# Reshaping a minibinder against guanidine hydrolase-activating protein A

Target, guanidine hydrolase-activating protein A from Synechocystis sp.: MHETDMTKALIMTIQDWFDQQVEKPQITKIHLLVGQFTCVEPVSLQFAFEVQTKQTFLNGAELVIKDVPLVAYCHTCQTEYSPEIGLQYSCPTCRSPMDDIRSGRELKIDRIEHHQCTPA

Starting minibinder, 66 residues: QSRINIELFFVMVLDLNGKPRPGILAYDEDKGELVKLMLADSGSSEEETEKIFERLKKDKSYKRLI

The predicted pose of the binder on its target:
């Protein structure tokens, strides 16, 4: 899945939320939680968002990304660990394979900042 | 500002012909319901996507995807 497709889905989801608002807000920021295991490059996603939102209801809105760490749980050691992405995913203590991911897969809209669309 | 709690999931769903299709499901965690399905390829009709979406909701098969 490419950043372009992710951006499109994000915009469509925000559009649905926007259409449900009685008074259409001027959106200024979209707060997004992005897990490390999604392999999403935040700068690339922010760029795609800026390009795809030009001349739309989201024009000028900032995509604010919070990075969520990859955390796995080792059932053998009964402890959480954070694998080094791209290098080693197994438990650092017992070398059991990573089979219980507790965080790091998120792609979640957390909050929308906006104000009323009224003339100054 | 508005607080919302909508998560997007990368999924492989079966289309109406049983062919696996990549897509994105949006799920409202506060309401506990699906919001939208977007198929990633350009070959999908809006009608086909809606039928797949409604089937996922009805038989609750989306729970294996989220």
């Amino acid at each position: 899945m490419h950043e372009t497709d992710m951006t499109k889905a994000l915009i469509m989801t925000i559009q649905d939320w926007f259409d449900q608002q009685v008074e259409k807000p001027q959106i200024t920021k979209i707060h997004l939680l992005v897990g490390q295991f999604t392999c999403v490059e935040p700068v690339s996603l922010q760029f795609a968002f800026e390009v795809q939102t030009k001349q739309t209801f989201l024009n000028g809105a900032e995509l604010v990304i919070k990075d969520v760490p990859l955390v796995a749980y080792c059932h053998t050691c009964q402890t959480e660990y954070s694998p080094e992405i791209g290098l080693q995913y197994s438990c650092p203590t017992c070398r059991s394979p990573m089979d219980d991911i507790r965080s790091g897969r998120e792609l979640k809209i957390d909050r929308i900042e906006h104000h009323q669309c009224t003339p100054a | 500002q508005s607080r919302i709690n909508i998560e997007l999931f990368f999924v492989m769903v079966l289309d109406l012909n049983g062919k696996p299709r990549p897509g994105i499901l949006a799920y409202d965690e506060d309401k506990g319901e699906l919001v939208k399905l977007m198929l990633a390829d350009s070959g999908s009709s809006e009608e086909e996507t809606e039928k797949i979406f409604e089937r996922l909701k009805k038989d609750k098969s989306y729970k294996r995807l989220i």

The binder's opening loop and first strand run alongside target residues L107 to H114, pairing with that strand through backbone hydrogen bonds. The binder's sheet also faces a target helix bearing D5, A9, M12, T13, D16 and W17.

All structures and binding changes here are computed, not measured. Each trial makes one or more swaps in the parent sequence, the best binder up to that point.

## Trial 1: A40I

Does A40I hurt or help predicted binding?

Result: It helps. In a binder loop, A40 touches target M1, whereas isoleucine rests against target D5. The larger side chain may reach the helix better, although binder N5 loses its hydrogen bond to target K108 and binder F10 leaves target L107. A40I joins the parent sequence.

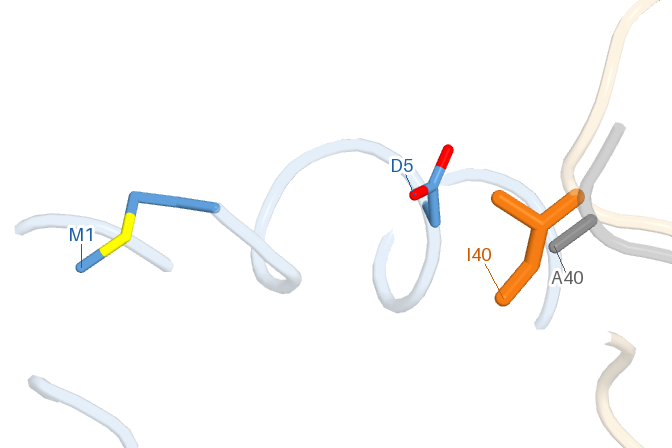
A40I beside target M1 and D5, with the old side chain gray, the new one orange and target residues blue. Dashes in these pictures mark polar contacts in a single prediction; a bond that most other predictions lack is treated as absent in the text.

## Trial 2: I4R

Is modelled binding enhanced by I4R?

Result: No, it is greatly diminished. Binder I4 nestles against target W17, I109 and I112, and its backbone pairs with target D110. The arginine variant cannot be placed reliably, probably because a charged group suits this hydrophobic patch poorly. I4 stays.

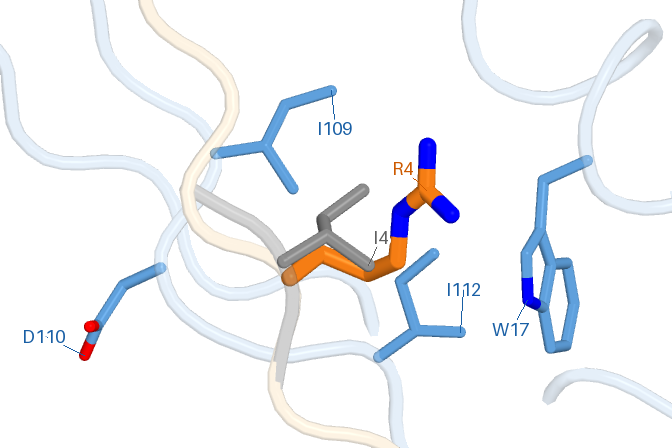
I4R with target W17, I109, D110 and I112.

## Trial 3: L8W

Is complex formation predicted to be favored or disfavored by L8W?

Result: Strongly disfavored. From the binder's first strand, L8 contacts target A9, L10 and L107 and shares a backbone hydrogen bond with L107. Tryptophan yields no dependable arrangement of the complex, suggesting that its rings are too bulky for the space between helix and strand. The swap is dropped.

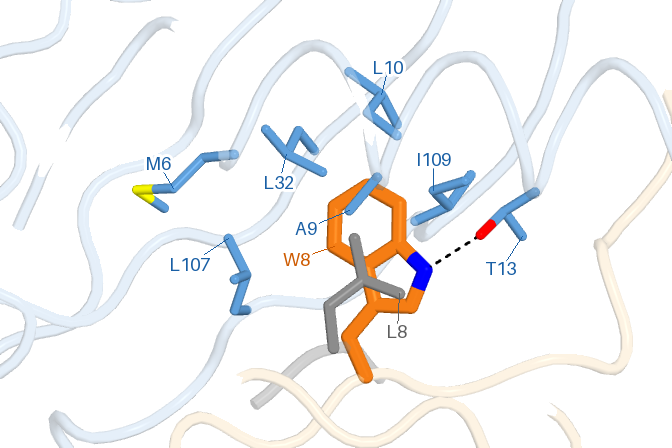
L8W among target residues including A9, L10, L107 and I109.

## Trial 4: I6L

In which direction, if any, does I6L move computed binding?

Result: Sharply downward. Binder I6, also in the first strand, lies against target T13 and pairs with the backbone of target I109. With leucine, the binder's position becomes uncertain. The two side chains are equal in size, so shape may matter: isoleucine branches next to the backbone, which tends to suit strands. I6 stays.

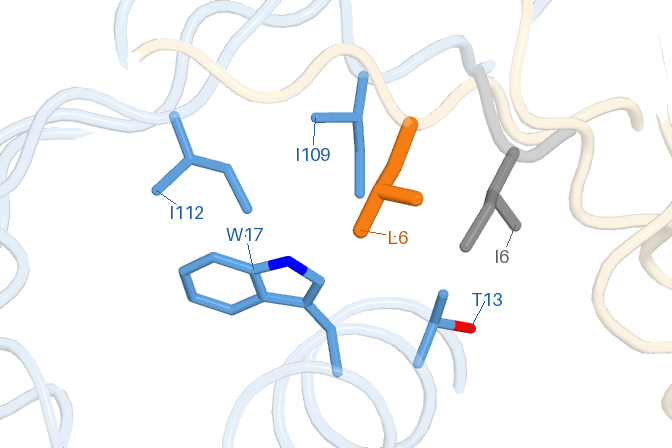
I6L with target T13, W17, I109 and I112.

## Trial 5: Q1R

Would Q1R be expected to strengthen the binder's grip?

Result: No, the predicted grip weakens. At the binder's tip, Q1 touches target R111 and E113 and hydrogen-bonds to R111. Arginine keeps only the E113 contact, perhaps because R111 repels another positive charge. The parent sequence keeps Q1.

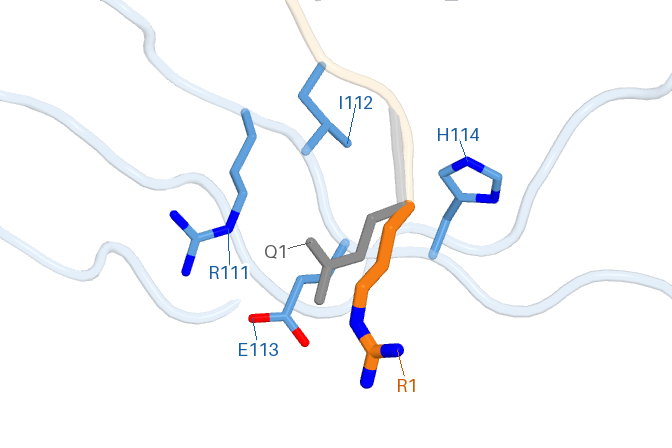
Q1R beside target R111, I112, E113 and H114.

## Trial 6: I6D

Does I6D hurt or help modelled binding?

Result: It hurts badly. Where binder I6 meets target T13 and the backbone of target I109, aspartate leaves no trustworthy structure to inspect. It is charged and a poor strand former, either of which could unsettle the pairing. The swap is discarded.

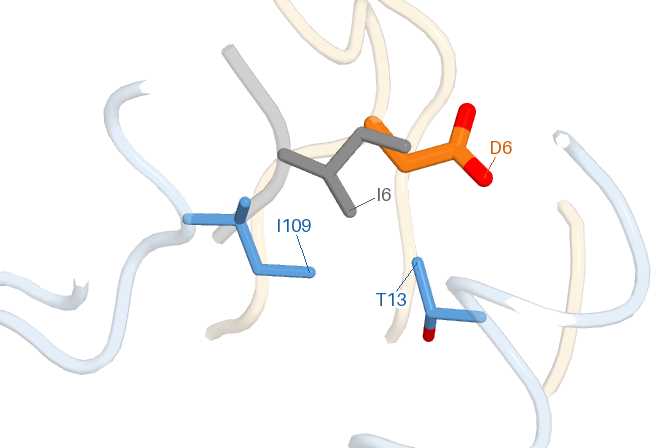
I6D with target T13 and I109.

## Trial 7: I40V

Is predicted binding enhanced by I40V?

Result: No, it is essentially unaltered. Valine touches target D5 as isoleucine does, so a smaller branched side chain seems sufficient in this loop. Binder Q1 stops leaning on target R111, at no evident cost. I40 stays.

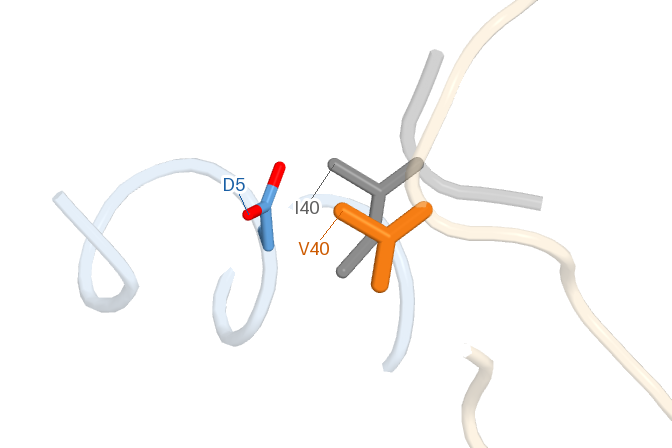
I40V next to target D5.

## Trial 8: M38E

Does the model favor or disfavor complex formation with M38E?

Result: Formation is disfavored. In the binder's third strand, M38 covers target A9 and M12. Glutamate retains only M12, and binder L8 also loses touch with target A9. A carboxylate is probably a poor match for this nonpolar stretch of helix. M38 is retained.

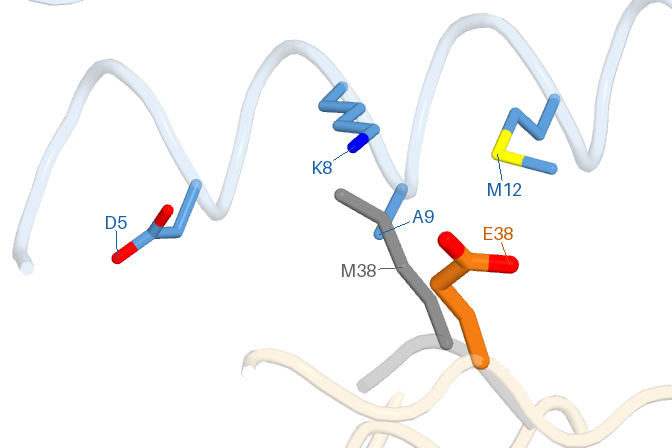
M38E facing target D5, K8, A9 and M12.

## Trial 9: E29Y

Which way, if at all, does predicted binding shift with E29Y?

Result: Upward. Binder loop residue E29 lies along target K108 and forms a salt bridge with it. Tyrosine gives up the bridge but keeps the contact, and its ring may suit the lysine's hydrocarbon stem.

Elsewhere, binder N5 trades packing for a hydrogen bond with target K108, binder K31 hydrogen-bonds to target Q20, and binder M38 reaches target D5. Binder R64 loses a hydrogen bond to the backbone of target R105 but also escapes its like charge. Any of these shifts may contribute. E29Y is carried forward.

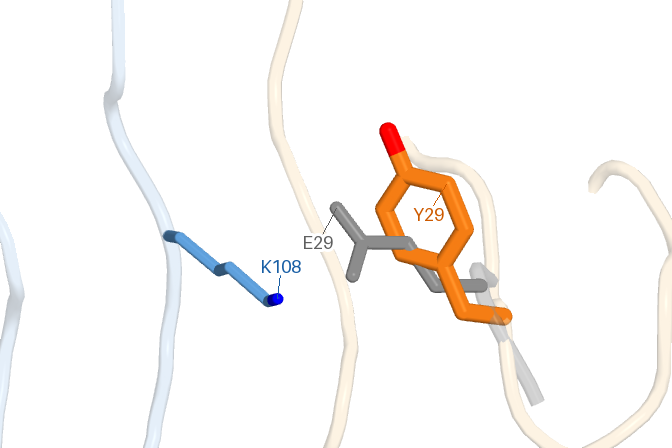
E29Y beside target K108.

## Trial 10: I40P

Would I40P tighten the modelled grip on the target?

Result: No, it loosens it considerably. Binder I40 rests on target D5, but the proline variant finds no convincing placement. Proline restricts the backbone and lacks an amide hydrogen, so it may distort this loop. I40 remains.

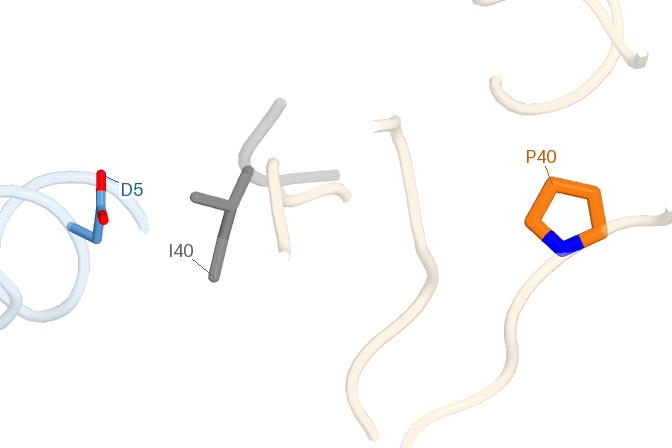
I40P near target D5, with the variant overlaid on the earlier design's pose.

## Trial 11: K36R

Is K36R predicted to hurt or help binding?

Result: It helps. In the parent sequence, K36 of the third strand forms a salt bridge with target D16. Arginine preserves it and also lies against target M12. Its broad, hydrogen-bonding end may fit this part of the helix better than lysine's amine does. K36R is adopted.

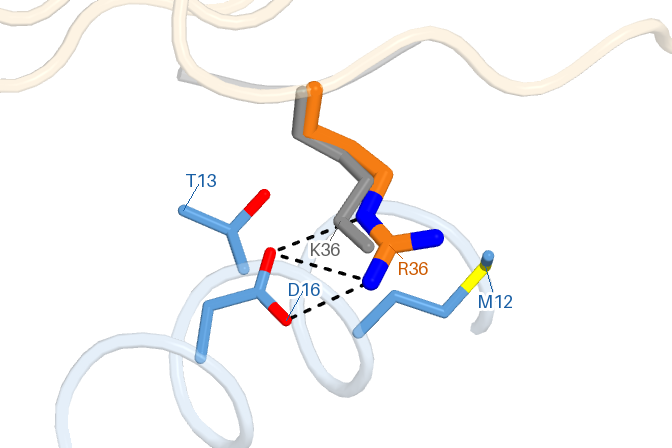
K36R with target M12, T13 and D16.

## Trial 12: E7R

Does E7R enhance computed binding?

Result: No, it diminishes it. Binder E7, in the first strand, sits against target K108. Arginine keeps that contact and adds a hydrogen bond to the backbone of target R105, but binder Y29 parts from K108. That loss, or a positive charge beside the lysine, may outweigh the new bond. E7 stays.

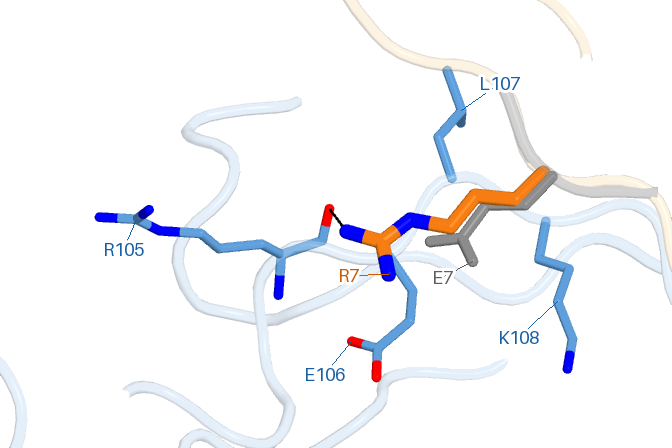
E7R alongside target R105, E106, L107 and K108.

## Trial 13: S61T

Is modelled complex formation favored or disfavored by S61T?

Result: Neither; it is about the same. Position 61 lies in the binder's second helix, where neither serine nor threonine makes lasting contact with the target. The parent sequence keeps S61.

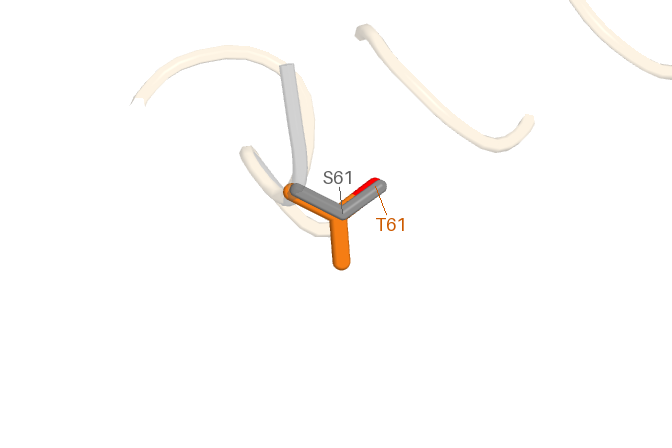
S61T, with no target residue near enough to draw.

## Trial 14: R36N

In which direction, if any, does R36N move predicted binding?

Result: There is no clear change. Asparagine replaces the salt bridge to target D16 with a hydrogen bond and gives up the contact with target M12. A neutral partner for D16 apparently serves, which also cautions against crediting M12 alone for arginine's advantage over lysine. R36 stays.

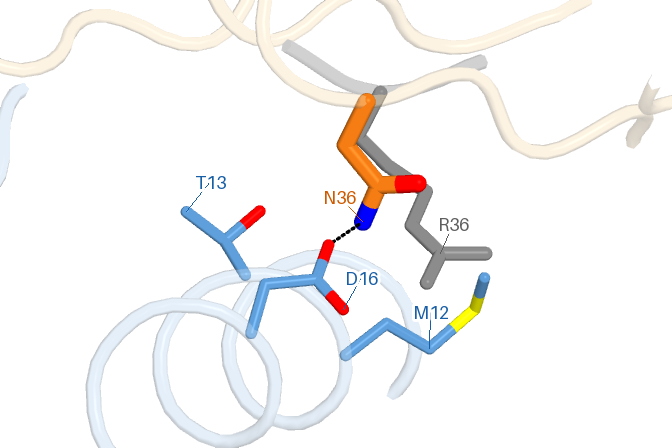
R36N facing target M12, T13 and D16.

## Trial 15: I4F

Would I4F strengthen the binder's predicted hold?

Result: No, it weakens it. Phenylalanine keeps isoleucine's contacts with target W17, I109 and I112 and the backbone bond to target D110. Binder F10 gains target H2, while binder Y29 loses target K108. The ring may nudge the binder out of place, but the local contacts do not explain the decline. The swap is dropped.

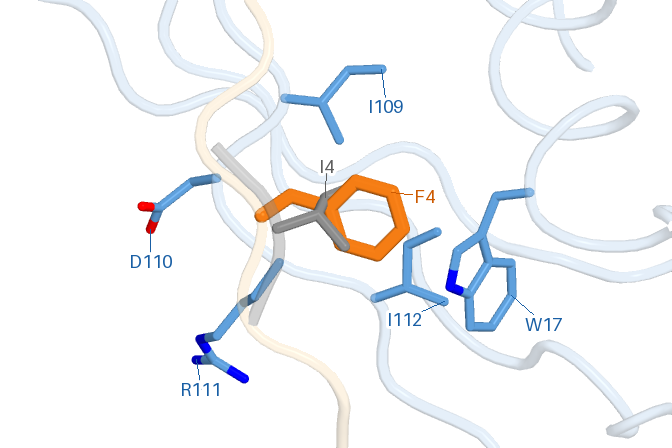
I4F among target residues including W17, I109, D110 and I112.

## Trial 16: I4L/F9M/L25I

Does I4L/F9M/L25I hurt or help computed binding?

Result: It helps. Binder L4 meets target W17, I109, I112 and the D110 backbone just as I4 does. Binder positions 9 and 25, in the first and second strands, have no persistent target contact before or after.

Elsewhere, binder L8 reaches target I109, binder I24 meets target M6, and the backbone of binder I66 hydrogen-bonds to target R105. The sheet may settle more snugly, but no single swap can be credited. All three enter the parent sequence.

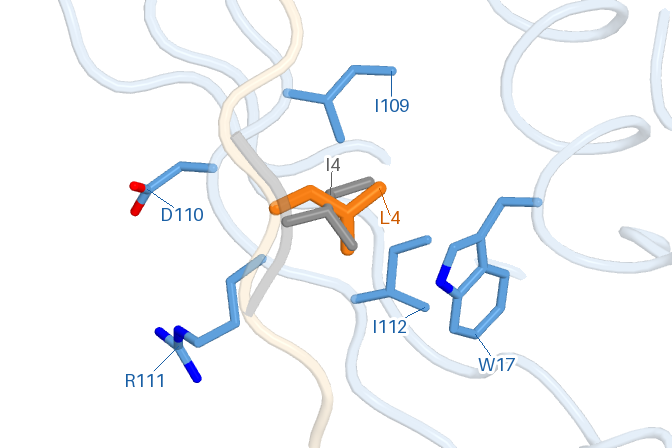
I4L with target W17, I109, D110, R111 and I112.

## Trial 17: S44Y

Is predicted binding enhanced by S44Y?

Result: Yes, it is enhanced. Neither serine nor tyrosine at this binder loop position consistently touches the target. Binder F10 gains a contact with target C39, and binder I66 loses its bond to target R105. The effect may be indirect; the contacts leave it unexplained. S44Y is kept.

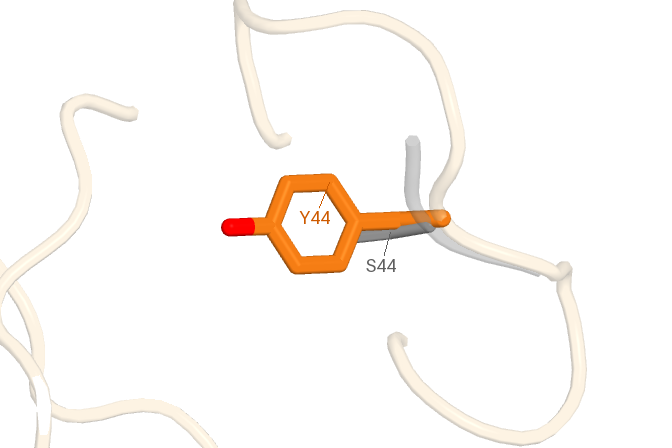
S44Y, with no target residue close enough to show.

## The final design

The best design carries I4L/F9M/L25I/E29Y/K36R/A40I/S44Y. It is predicted to bind far better than the starting design, and its interface is modelled with confidence.

Final sequence: QSRLNIELMFVMVLDLNGKPRPGIIAYDYDKGELVRLMLIDSGYSEEETEKIFERLKKDKSYKRLI

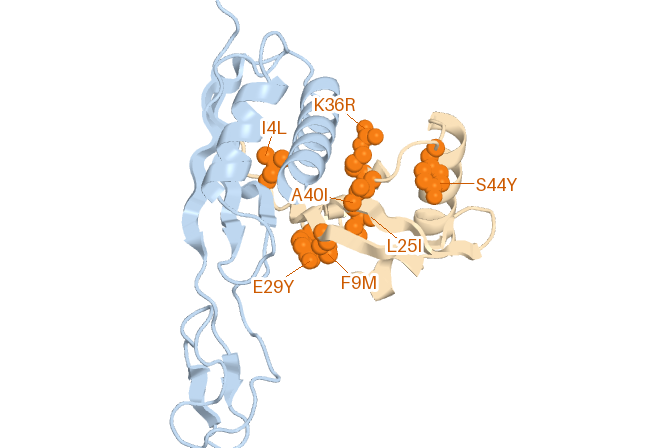
The final complex, with the target pale blue, the binder pale orange and side chains that differ from the start as orange spheres.

## What does this target want from a binder?

The predictions favor a binder that pairs its backbone with the target strand through positions 2, 4, 6 and 8, with closely fitted aliphatic side chains at the last three. Position 4 takes isoleucine, or leucine as tested alongside F9M/L25I, against target W17, I109 and I112. Position 6 prefers isoleucine by target T13, and position 8 prefers leucine between helix and strand. Avoid charge at 4 or 6, aromatic bulk at 4 or 8, and even leucine at 6.

Along the target helix, the predictions favor methionine over glutamate at binder position 38, isoleucine or valine over alanine and especially proline at 40, and arginine or asparagine at 36 to engage target D16. At the rim, they favor tyrosine at binder position 29 against target K108, and disfavor arginine at 1 or 7, next to the target's positive R111 and K108. Tyrosine at 44 is favored too, a reminder that positions outside the interface can matter.